# Antibody mutations against the molybdopterin synthase sulfur carrier subunit

The target is the bacterial molybdopterin synthase sulfur carrier subunit.

Target sequence: MRVIVEMYGPLQRYNKDGQRRAELDIEEDVTVRDLLVKLGMDMDEPWNAGLNGTLADPSDKLSEGSLLVVFPPMAGG

Starting antibody Fv, with VH and VL each numbered sequentially: VH: QVQLVQSGGGVVQPRRSLRLSCAASGFTFSDYDMHWVRQAPGKGLEWVAVISGKGNRTYYADSVKGRFTVSRDNSKNTLYLQMNSLRAEDTSVYYCARGDVYWDDDSSSNYYFGTWGQGTLVTVSS VL: QPVLTQPPSASGSPGQRVTISCSGSSSNGEMGDVNWYQQLPGTAPKLLIYSNNKRPSGVPDRFSGSKSGTSASLAISGLQSEDEAVYYCAASELDHLFIRVFGGGTKLTVL

Structure prediction before any mutation:
Amino acid sequence: MRVIVEMYGPLQRYNKDGQRRAELDIEEDVTVRDLLVKLGMDMDEPWNAGLNGTLADPSDKLSEGSLLVVFPPMAGG
Amino acid sequence: QVQLVQSGGGVVQPRRSLRLSCAASGFTFSDYDMHWVRQAPGKGLEWVAVISGKGNRTYYADSVKGRFTVSRDNSKNTLYLQMNSLRAEDTSVYYCARGDVYWDDDSSSNYYFGTWGQGTLVTVSS
Amino acid sequence: QPVLTQPPSASGSPGQRVTISCSGSSSNGEMGDVNWYQQLPGTAPKLLIYSNNKRPSGVPDRFSGSKSGTSASLAISGLQSEDEAVYYCAASELDHLFIRVFGGGTKLTVL
């Protein structure tokens, strides 16, 4: 399935070719966490995600045409 | 038709509490993050808070953190703002807004407020 | 937090074109995609432009937006008396996408 991944701040380095925005072709039944681990993120690194315009949990599943936006948490937040 | 209808508001003394409500219709409420935005008299717009579609994630502007609590009841399609320890500076028209996103193959995502409630005035005066 | 700077006022005569600027600052010199809101006197804000230059259904094509670097612009051609309103730009800091930051607003007067 095809998904769009946007990664912001220091997290951008994990995206394809270090780009802010990349289109990926991934397997079915992949969660937000699964994709980020596949991209090389350590889950101890702080992050937040939005999935299709709403704040997402690590266990949320991606679907065809999803927009995943990954960004750092605010300080203290 | 997407609608947000607000209720609550009024005149309260400093350090008192007030709860605002925002009733949603015409869309699947739980699919959208919901926001509060306020506007002091004669001033500009200030973002206040967001709550995730599931209701399990919240975030606040520094000016209200620790005093305001955003919540939602997805079974009633209703968004709430609990305002505690009110100050004169909290005097504003409070708007609820639906969080929307646009994206396509060519451009970065854009988050915006596609639908607004009519606004509710809160006046904090001694 | 990012700062979006707008002129406090603008004016034009009926039929003219007016532009309203929105200048941003951020930690890396970038500004996210911009949306614009129109607030008519005594009313709630209304979405006018999203994704820098896109119009929602019902917004006339005489409203247009653009963005270049850390600067965005709203243009209103064929100015009409009902365009008299306050116009707000808004954007997210690229590192904090769920935070919406508004410009200070521009009061447009139609002379």
């Amino acid at each position: 399935m095809r998904v769009i991944v946007e990664m912001y701040g220091p997290l951008q380095r994990y995206n394809k070719d270090g780009q802010r925005r990349a289109e990926l072709d991934i397997e079915e039944d992949v969660t937000v966490r699964d994709l980020l681990v596949k991209l090389g993120m350590d889950m101890d690194e702080p992050w937040n995600a939005g999935l299709n315009g709403t704040l997402a949990d690590p266990s949320d599943k991606l679907s065809e045409g999803s927009l995943l936006v990954v960004f750092p948490p605010m300080a203290g937040g | 038709q997407v609608q947000l209808v607000q209720s609550g508001g009024g005149v309260v003394q400093p350090r008192r509490s007030l709860r605002l409500s925002c009733a949603a219709s015409g869309f699947t409420f739980s699919d959208y993050d919901m926001h509060w935005v306020r506007q002091a008299p004669g001033k500009g717009l200030e973002w206040v808070a967001v709550i995730s579609g599931k209701g399990n994630r919240t975030y606040y502007a520094d000016s209200v953190k620790g005093r305001f609590t955003v919540s939602r009841d997805n079974s009633k399609n209703t968004l709430y703002l609990q305002m505690n320890s009110l100050r004169a500076e909290d005097t504003s028209v409070y708007y609820c807004a639906r969080g929307d996103v646009y994206w396509d193959d060519d451009s970065s995502s854009n988050y915006y407020f596609g639908t607004w409630g009519q606004g509710t005035l809160v006046t904090v005066s001694s | 937090q990012p700062v979006l700077t707008q002129p406090p006022s603008a004016s034009g005569s009926p039929g003219q074109r007016v532009t309203i600027s929105c200048s941003g600052s951020s930690s890396n010199g970038e500004m996210g995609d911009v949306n614009w809101y129109q607030q008519l006197p005594g009313t709630a804000p209304k979405l006018l432009i999203y994704s820098n230059n896109k119009r929602p259904s019902g917004v006339p094509d005489r409203f247009s937006g653009s963005k270049s670097g850390t600067s965005a612009s709203l243009a209103i051609s064929g100015l009409q008396s009902e365009d008299e309103a306050v116009y707000y730009c808004a954007a997210s800091e690229l590192d904090h996408l769920f935070i919406r930051v508004f410009g200070g607003g521009t009061k447009l007067t139609v002379l």

Every structure and binding effect described here is predicted by computation rather than measured.

## The VH loops

Q: VH Asp33, in CDR-H1, rests against target Thr54 and hydrogen-bonds to both Thr54 and the Leu55 backbone. What does Asp33Ala do?

A: It is predicted to be very harmful, and the starting design remains the baseline. The candidate cannot be placed reliably on the target, plausibly because alanine's methyl group can make neither hydrogen bond.

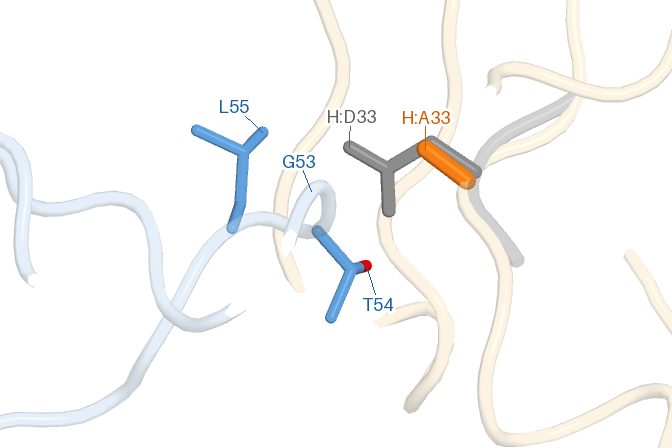
VH Asp33Ala, with the old side chain gray, the new one orange, and target Gly53, Thr54 and Leu55 blue. Here and below, any dashes link polar atoms that lie close in one sampled model; some don't hold up in repeat predictions, and the text doesn't count them.

Q: VH Arg57 touches target Leu55, hydrogen-bonds to the Ala56 backbone and forms a salt bridge with target Asp57. VH Ser107 grazes target Glu6 and Arg21. How do Arg57Lys and Ser107Thr fare together?

A: They are expected to help, and both enter the baseline. Lysine keeps the Leu55 contact and salt bridge but loses the backbone bond, while threonine only brushes Arg21. VH Asp33 gains contact with target Leu55, suggesting a closer fit, though neither mutation can be credited alone.

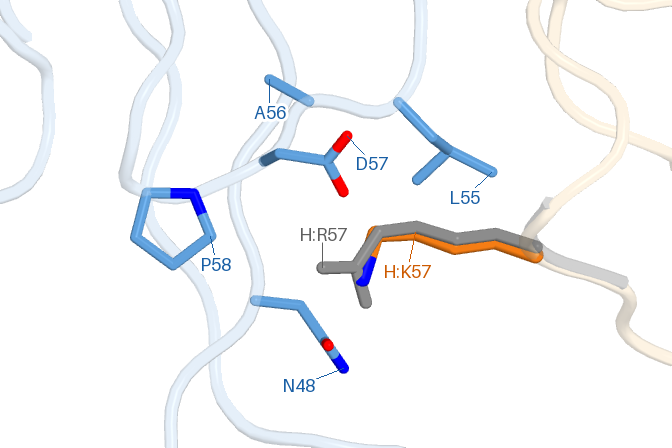
VH Arg57Lys beside target Leu55, Ala56 and Asp57.

Q: In CDR-H3, the backbone of VH Asp104 hydrogen-bonds to target Arg21. What follows from Asp104Arg?

A: The mutation is predicted to be harmful and is dropped. The new arginine hardly meets Arg21, which bonds to the VH Trp103 backbone instead, and VH Asp33 stops packing against target Leu55. Repulsion between the two arginines may shift the loop.

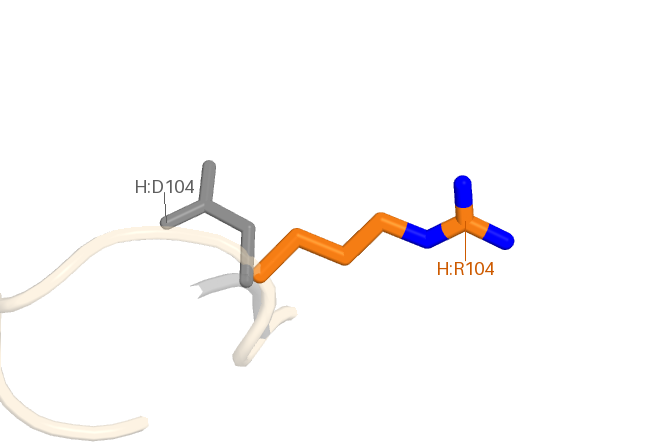
A close-up of VH Asp104Arg.

Q: VH Trp103 lies against target Asn52 and Leu67, and VL Ile99 against target Met74. What happens with VH Trp103Ser plus VL Ile99Thr?

A: This pair is expected to hurt, so the baseline stands. Serine keeps Leu67 and hydrogen-bonds to target Arg21 but loses Asn52, and VH Asp105 loses its own bond to Arg21. Threonine still reaches Met74. Both mutations remove nonpolar surface, so either could be responsible.

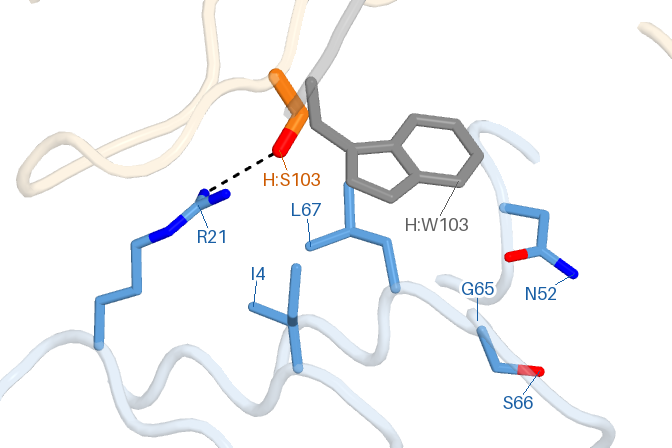
VH Trp103Ser among target Arg21, Asn52 and Leu67.

## The target's strands and their neighboring loops

Q: VL Phe98, in CDR-L3, contacts target Gly50, Leu55 and Phe71. What is the effect of Phe98Val?

A: It is predicted to be helpful and is carried forward. Valine sits against target Phe71 and Met74. A compact hydrophobic group may fit here more easily than a ring, although the contacts alone do not explain the gain.

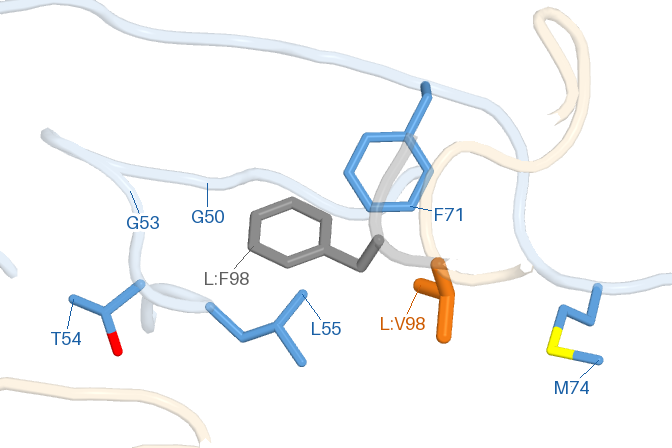
VL Phe98Val with target Gly50, Leu55, Phe71 and Met74.

Q: VH Ser109 hydrogen-bonds to target Glu6 through both backbone and side chain, while VL Leu97 touches target Tyr8 and Phe71. How does a candidate with VH Ser109Asp and VL Leu97Phe compare?

A: The mutations are expected to hurt badly, and neither is kept. No dependable binding arrangement emerges. Aspartate would bring a negative charge beside Glu6, and phenylalanine might crowd the target's rings, but these possibilities cannot be separated.

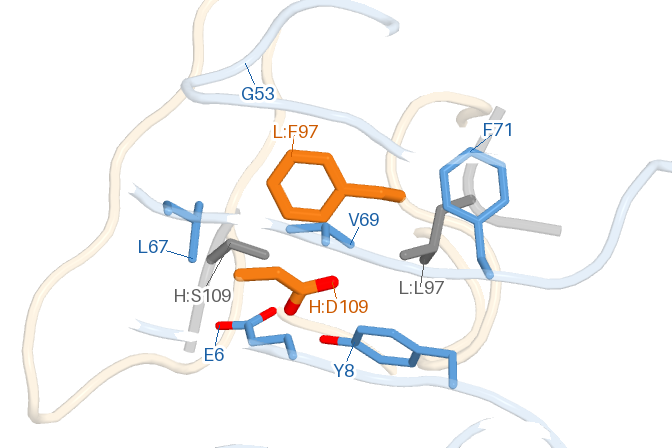
VH Ser109Asp and VL Leu97Phe overlaid on the baseline pose, near target Glu6, Tyr8 and Phe71.

Q: VH Asp33 touches and hydrogen-bonds to target Thr54 and Leu55, whereas VL Asp95 only skims target Gly9 and Pro72. What do VH Asp33Val and VL Asp95Phe do?

A: Together they are predicted to be very harmful, leaving the baseline unchanged. The candidate's position on the target is too uncertain to assign contacts. Valine, like alanine earlier, cannot supply the hydrogen bonds of VH Asp33. That is a likely cause, though the VL mutation may contribute.

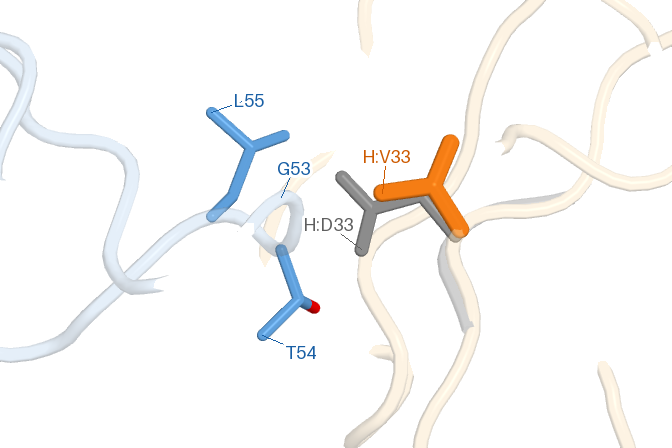
VH Asp33Val superimposed on the baseline pose, with target Gly53, Thr54 and Leu55.

Q: VH Ser109 bonds to target Glu6, and VL Leu94 leans on target Tyr8. What comes of VH Ser109Gly with VL Leu94Thr?

A: The combination is expected to hurt and is set aside. Glycine retains only the backbone bond to Glu6, and threonine still meets Tyr8. VL His96 loses a bond to the target Pro73 backbone, and VL Leu97 leaves target Phe71. The missing serine hydroxyl, a loosened CDR-L3 or both could explain the result.

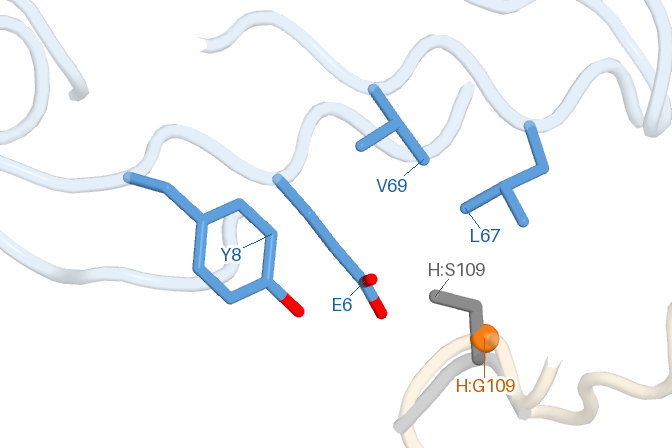
VH Ser109Gly near target Glu6, Leu67 and Val69.

Q: VH Lys57 touches target Leu55 and pairs with target Asp57, while VH Ser109 holds target Glu6. What if the reversion Lys57Arg accompanies Ser109Thr?

A: This is predicted to be highly harmful, and the baseline holds. Arginine regains its bond to the target Ala56 backbone. Threonine touches target Leu67 and keeps the side-chain bond to Glu6, but not the backbone bond. VH Trp103, Asp105 and Tyr111 lose contacts with target Asn52, Arg21 and Gly53, respectively. Threonine's branch may displace CDR-H3, although its effect is not isolated.

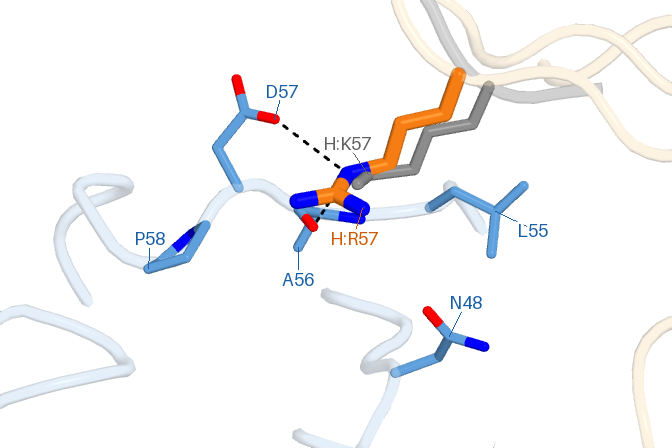
VH Lys57Arg alongside target Leu55, Ala56 and Asp57.

## CDR-L3 and CDR-H3

Q: VL His96 contacts target Met74 and hydrogen-bonds to the Pro73 backbone. VL Leu97 lies against target Tyr8 and Phe71. How do His96Phe and Leu97Pro perform?

A: They are expected to help and become part of the baseline. Phenylalanine keeps Met74 without the hydrogen bond, and proline adds target Val69 to leucine's partners. VL Asp95 now bonds to the target Gly9 backbone and VH Ser109 reaches target Leu67, while VL Leu94 and Val98 lose Tyr8 and Met74, respectively. A stiffer loop with a nonpolar ring may suit this hydrophobic patch, but each mutation's share is unknown.

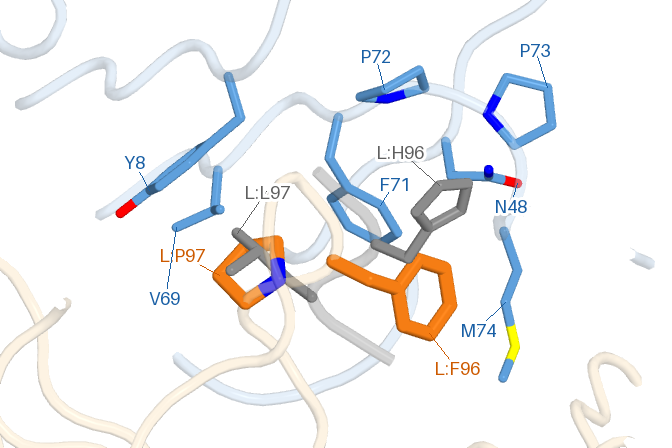
VL His96Phe and Leu97Pro with target Tyr8, Val69, Phe71, Pro73 and Met74.

Q: VL Asp95 bonds to the target Gly9 backbone and touches Pro72, and VL Pro97 meets target Tyr8, Val69 and Phe71. What results from Asp95Phe and Pro97Ser?

A: The pair is predicted to be harmful and is not adopted. Phenylalanine rests on Gly9 and Pro72 with no hydrogen bond, and serine only grazes Val69 and Phe71. Losing the bond, proline's hydrophobic contact or its rigidity could each matter.

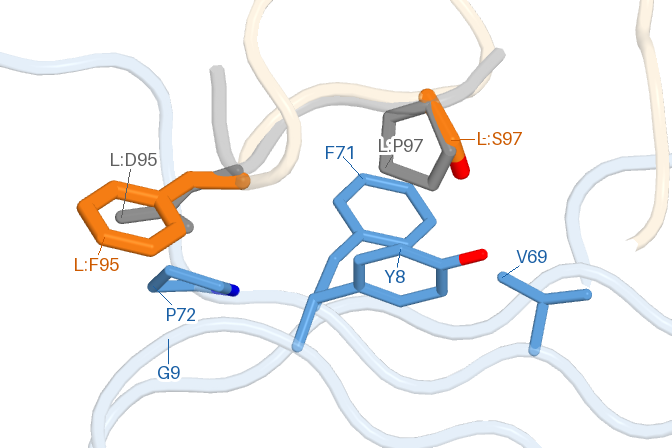
VL Asp95Phe and Pro97Ser beside target Gly9, Val69, Phe71 and Pro72.

Q: In this baseline, VH Trp103 covers target Asn52 and Leu67 and hydrogen-bonds to the Gly65 backbone. What does Trp103Met change?

A: Methionine is expected to hurt, so tryptophan stays. The new side chain reaches target Ile4 and Leu67 but neither Asn52 nor Gly65. VH Asp105 loses a salt bridge to target Arg2, and VH Ser109 leaves Leu67. Hydrophobic character alone seems unable to replace the broad indole ring.

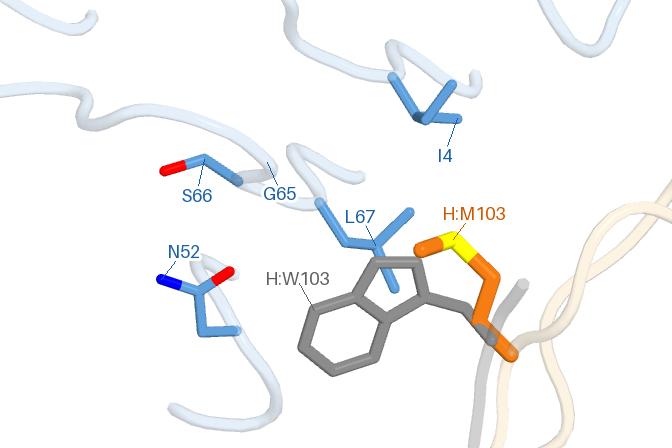
VH Trp103Met among target Ile4, Asn52, Gly65 and Leu67.

Q: VL Glu93 has no consistent partner on the target. How does Glu93Arg fare?

A: The charge reversal is predicted to be helpful and joins the baseline. Arginine lies along target Met74 and hydrogen-bonds to the Ala75 backbone, while VH Asp62 gains a bond to the target Gly77 backbone. A long hydrogen-bond donor probably helps secure the target's C-terminal tail.

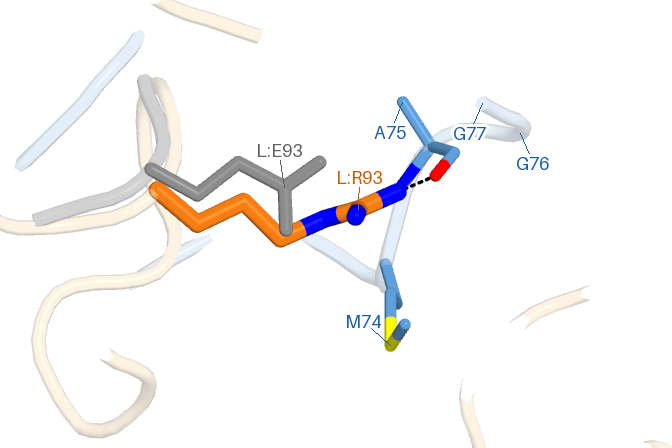
VL Glu93Arg with target Met74, Ala75, Gly76 and Gly77.

Q: VH Trp103 still sits against target Asn52 and Leu67. What about Trp103Asp?

A: It is expected to hurt and is discarded. Aspartate keeps Leu67 and forms a salt bridge with target Arg21, but loses Asn52 and approaches the negative target Glu6. VH Trp47 and Tyr111 lose target Met74 and Val69, respectively. Repulsion and reduced surface probably outweigh the new bridge.

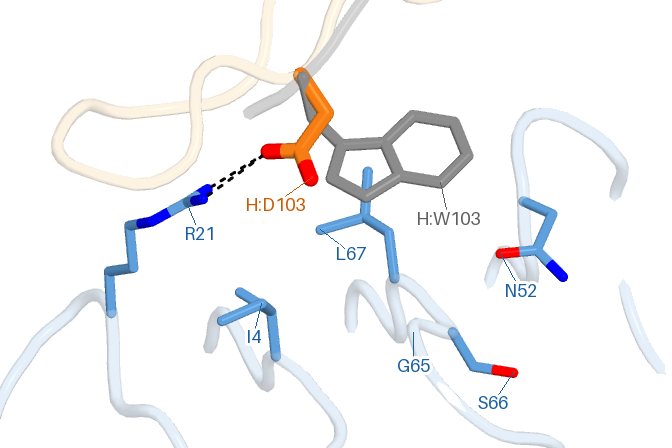
VH Trp103Asp near target Arg21, Asn52 and Leu67.

## CDR-H2 and the interface rim

Q: VH Tyr59 hydrogen-bonds to target Asn48 and touches Leu55 and Met74. What happens with Tyr59Phe?

A: The mutation is predicted to be harmless but offers no clear gain, so the baseline keeps tyrosine. Phenylalanine contacts the same residues without the bond, and VL Val98 loses target Leu55. The ring appears to matter more than its hydroxyl.

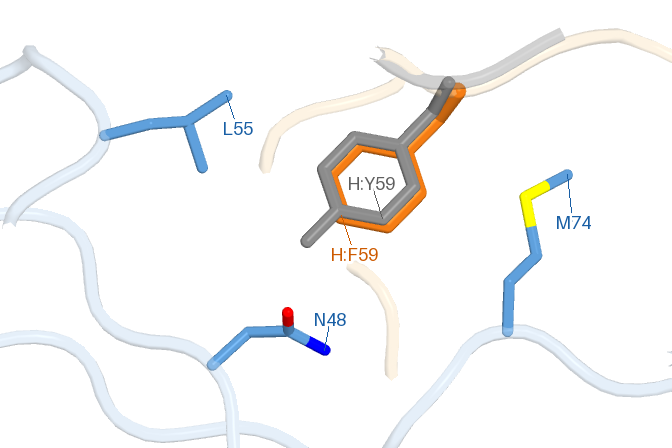
VH Tyr59Phe with target Asn48, Leu55 and Met74.

Q: VH Ser52 touches target Leu55, and VL Val98 touches target Leu55 and Phe71. How does VH Ser52Glu with VL Val98Ile turn out?

A: The pair is expected to hurt severely and is left out. Both positions keep their partners, but glutamate lands near target Asp57, and VH Lys57 trades its salt bridge and packing for a bond to the target Ala56 backbone. Charge repulsion is the likelier cause, though isoleucine's extra bulk cannot be excluded.

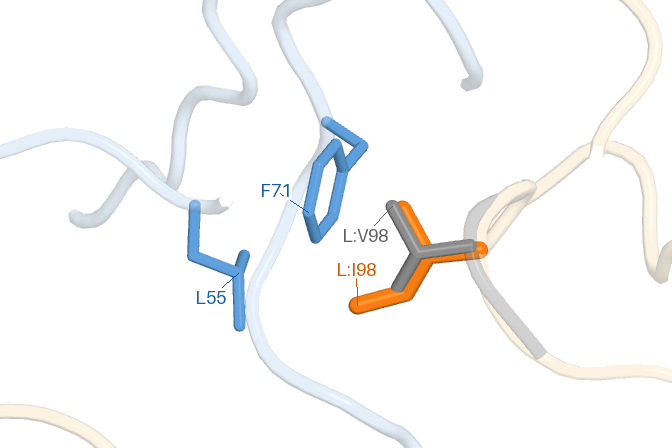
VL Val98Ile beside target Leu55 and Phe71.

Q: VH Lys57 lies against target Leu55 and Asp57, forming a salt bridge with the latter. What does Lys57Ile do?

A: Isoleucine is predicted to be harmful, and lysine remains. The new residue contacts target Leu55 and Ala56, while VH Trp47, Asp62 and Ser109 lose target Met74, Gly77 and Leu67, respectively. Added hydrophobicity probably cannot repay the lost salt bridge.

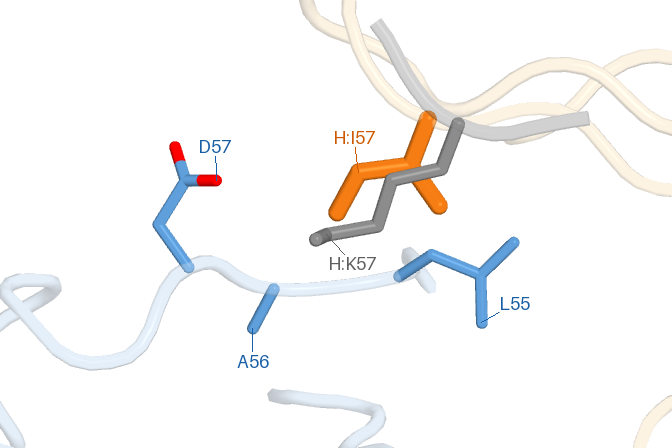
VH Lys57Ile near target Leu55, Ala56 and Asp57.

Q: The VH Asp105 backbone bonds to target Arg21, and VL Arg93 engages target Met74 and Ala75. What follows from VH Asp105Pro with VL Arg93Glu?

A: These mutations are expected to hurt, and the baseline is retained. Proline preserves the Arg21 bond, but glutamate finds no lasting contact. VH Trp47 and Asp62 let go of the target's tail, and VL Asp95 no longer packs against target Gly9. Since Glu93Arg alone is predicted to be helpful, its reversal likely contributes, while proline's effect is unresolved.

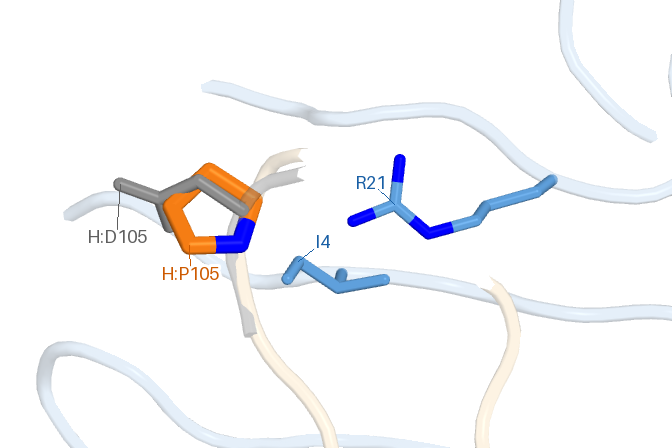
VH Asp105Pro with target Ile4 and Arg21.

## The whole interface

The best design carries VH Arg57Lys and Ser107Thr with VL Glu93Arg, His96Phe, Leu97Pro and Phe98Val. It is predicted to bind far better than the start, through a confidently modelled interface.

Final sequence: VH: QVQLVQSGGGVVQPRRSLRLSCAASGFTFSDYDMHWVRQAPGKGLEWVAVISGKGNKTYYADSVKGRFTVSRDNSKNTLYLQMNSLRAEDTSVYYCARGDVYWDDDTSSNYYFGTWGQGTLVTVSS VL: QPVLTQPPSASGSPGQRVTISCSGSSSNGEMGDVNWYQQLPGTAPKLLIYSNNKRPSGVPDRFSGSKSGTSASLAISGLQSEDEAVYYCAASRLDFPVIRVFGGGTKLTVL

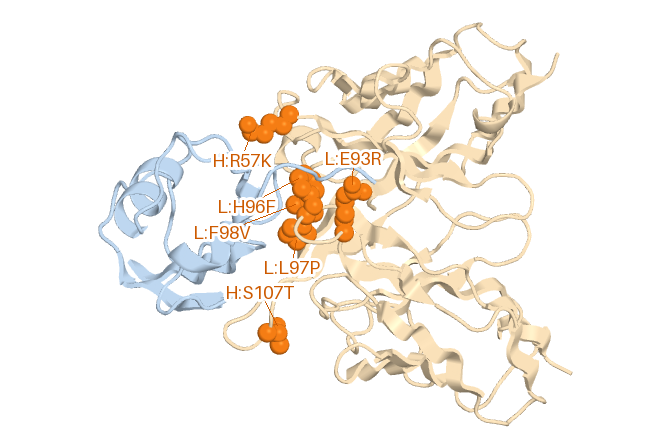
The final complex, with the target pale blue, the binder pale orange and side chains that differ from the start as orange spheres.

Around target Thr54 to Asp60, the predictions favor a hydrogen-bonding aspartate at VH 33 and positive charge facing the target's acids, supplied by VH Lys54 and Lys57. VH 52 appears best kept small and neutral, while VH 59 accepts tyrosine or phenylalanine.

In CDR-H3, they favor the broad ring of VH Trp103 over target Asn52 and Leu67, aspartate at VH 104 near target Arg21, and probably serine at VH 109 against target Glu6, though every replacement of that serine comes with a second mutation.

Across target Tyr8, Phe71 and the tail, they favor the VL Phe96 and Pro97 pair, a compact valine at VL 98, and an arginine at VL 93 that reaches the target backbone. They disfavor placing like charges near target Glu6, Arg21 or Asp57, shrinking VH Trp103, and exchanging the polar interactions of VH Asp33 or Lys57 for nonpolar side chains.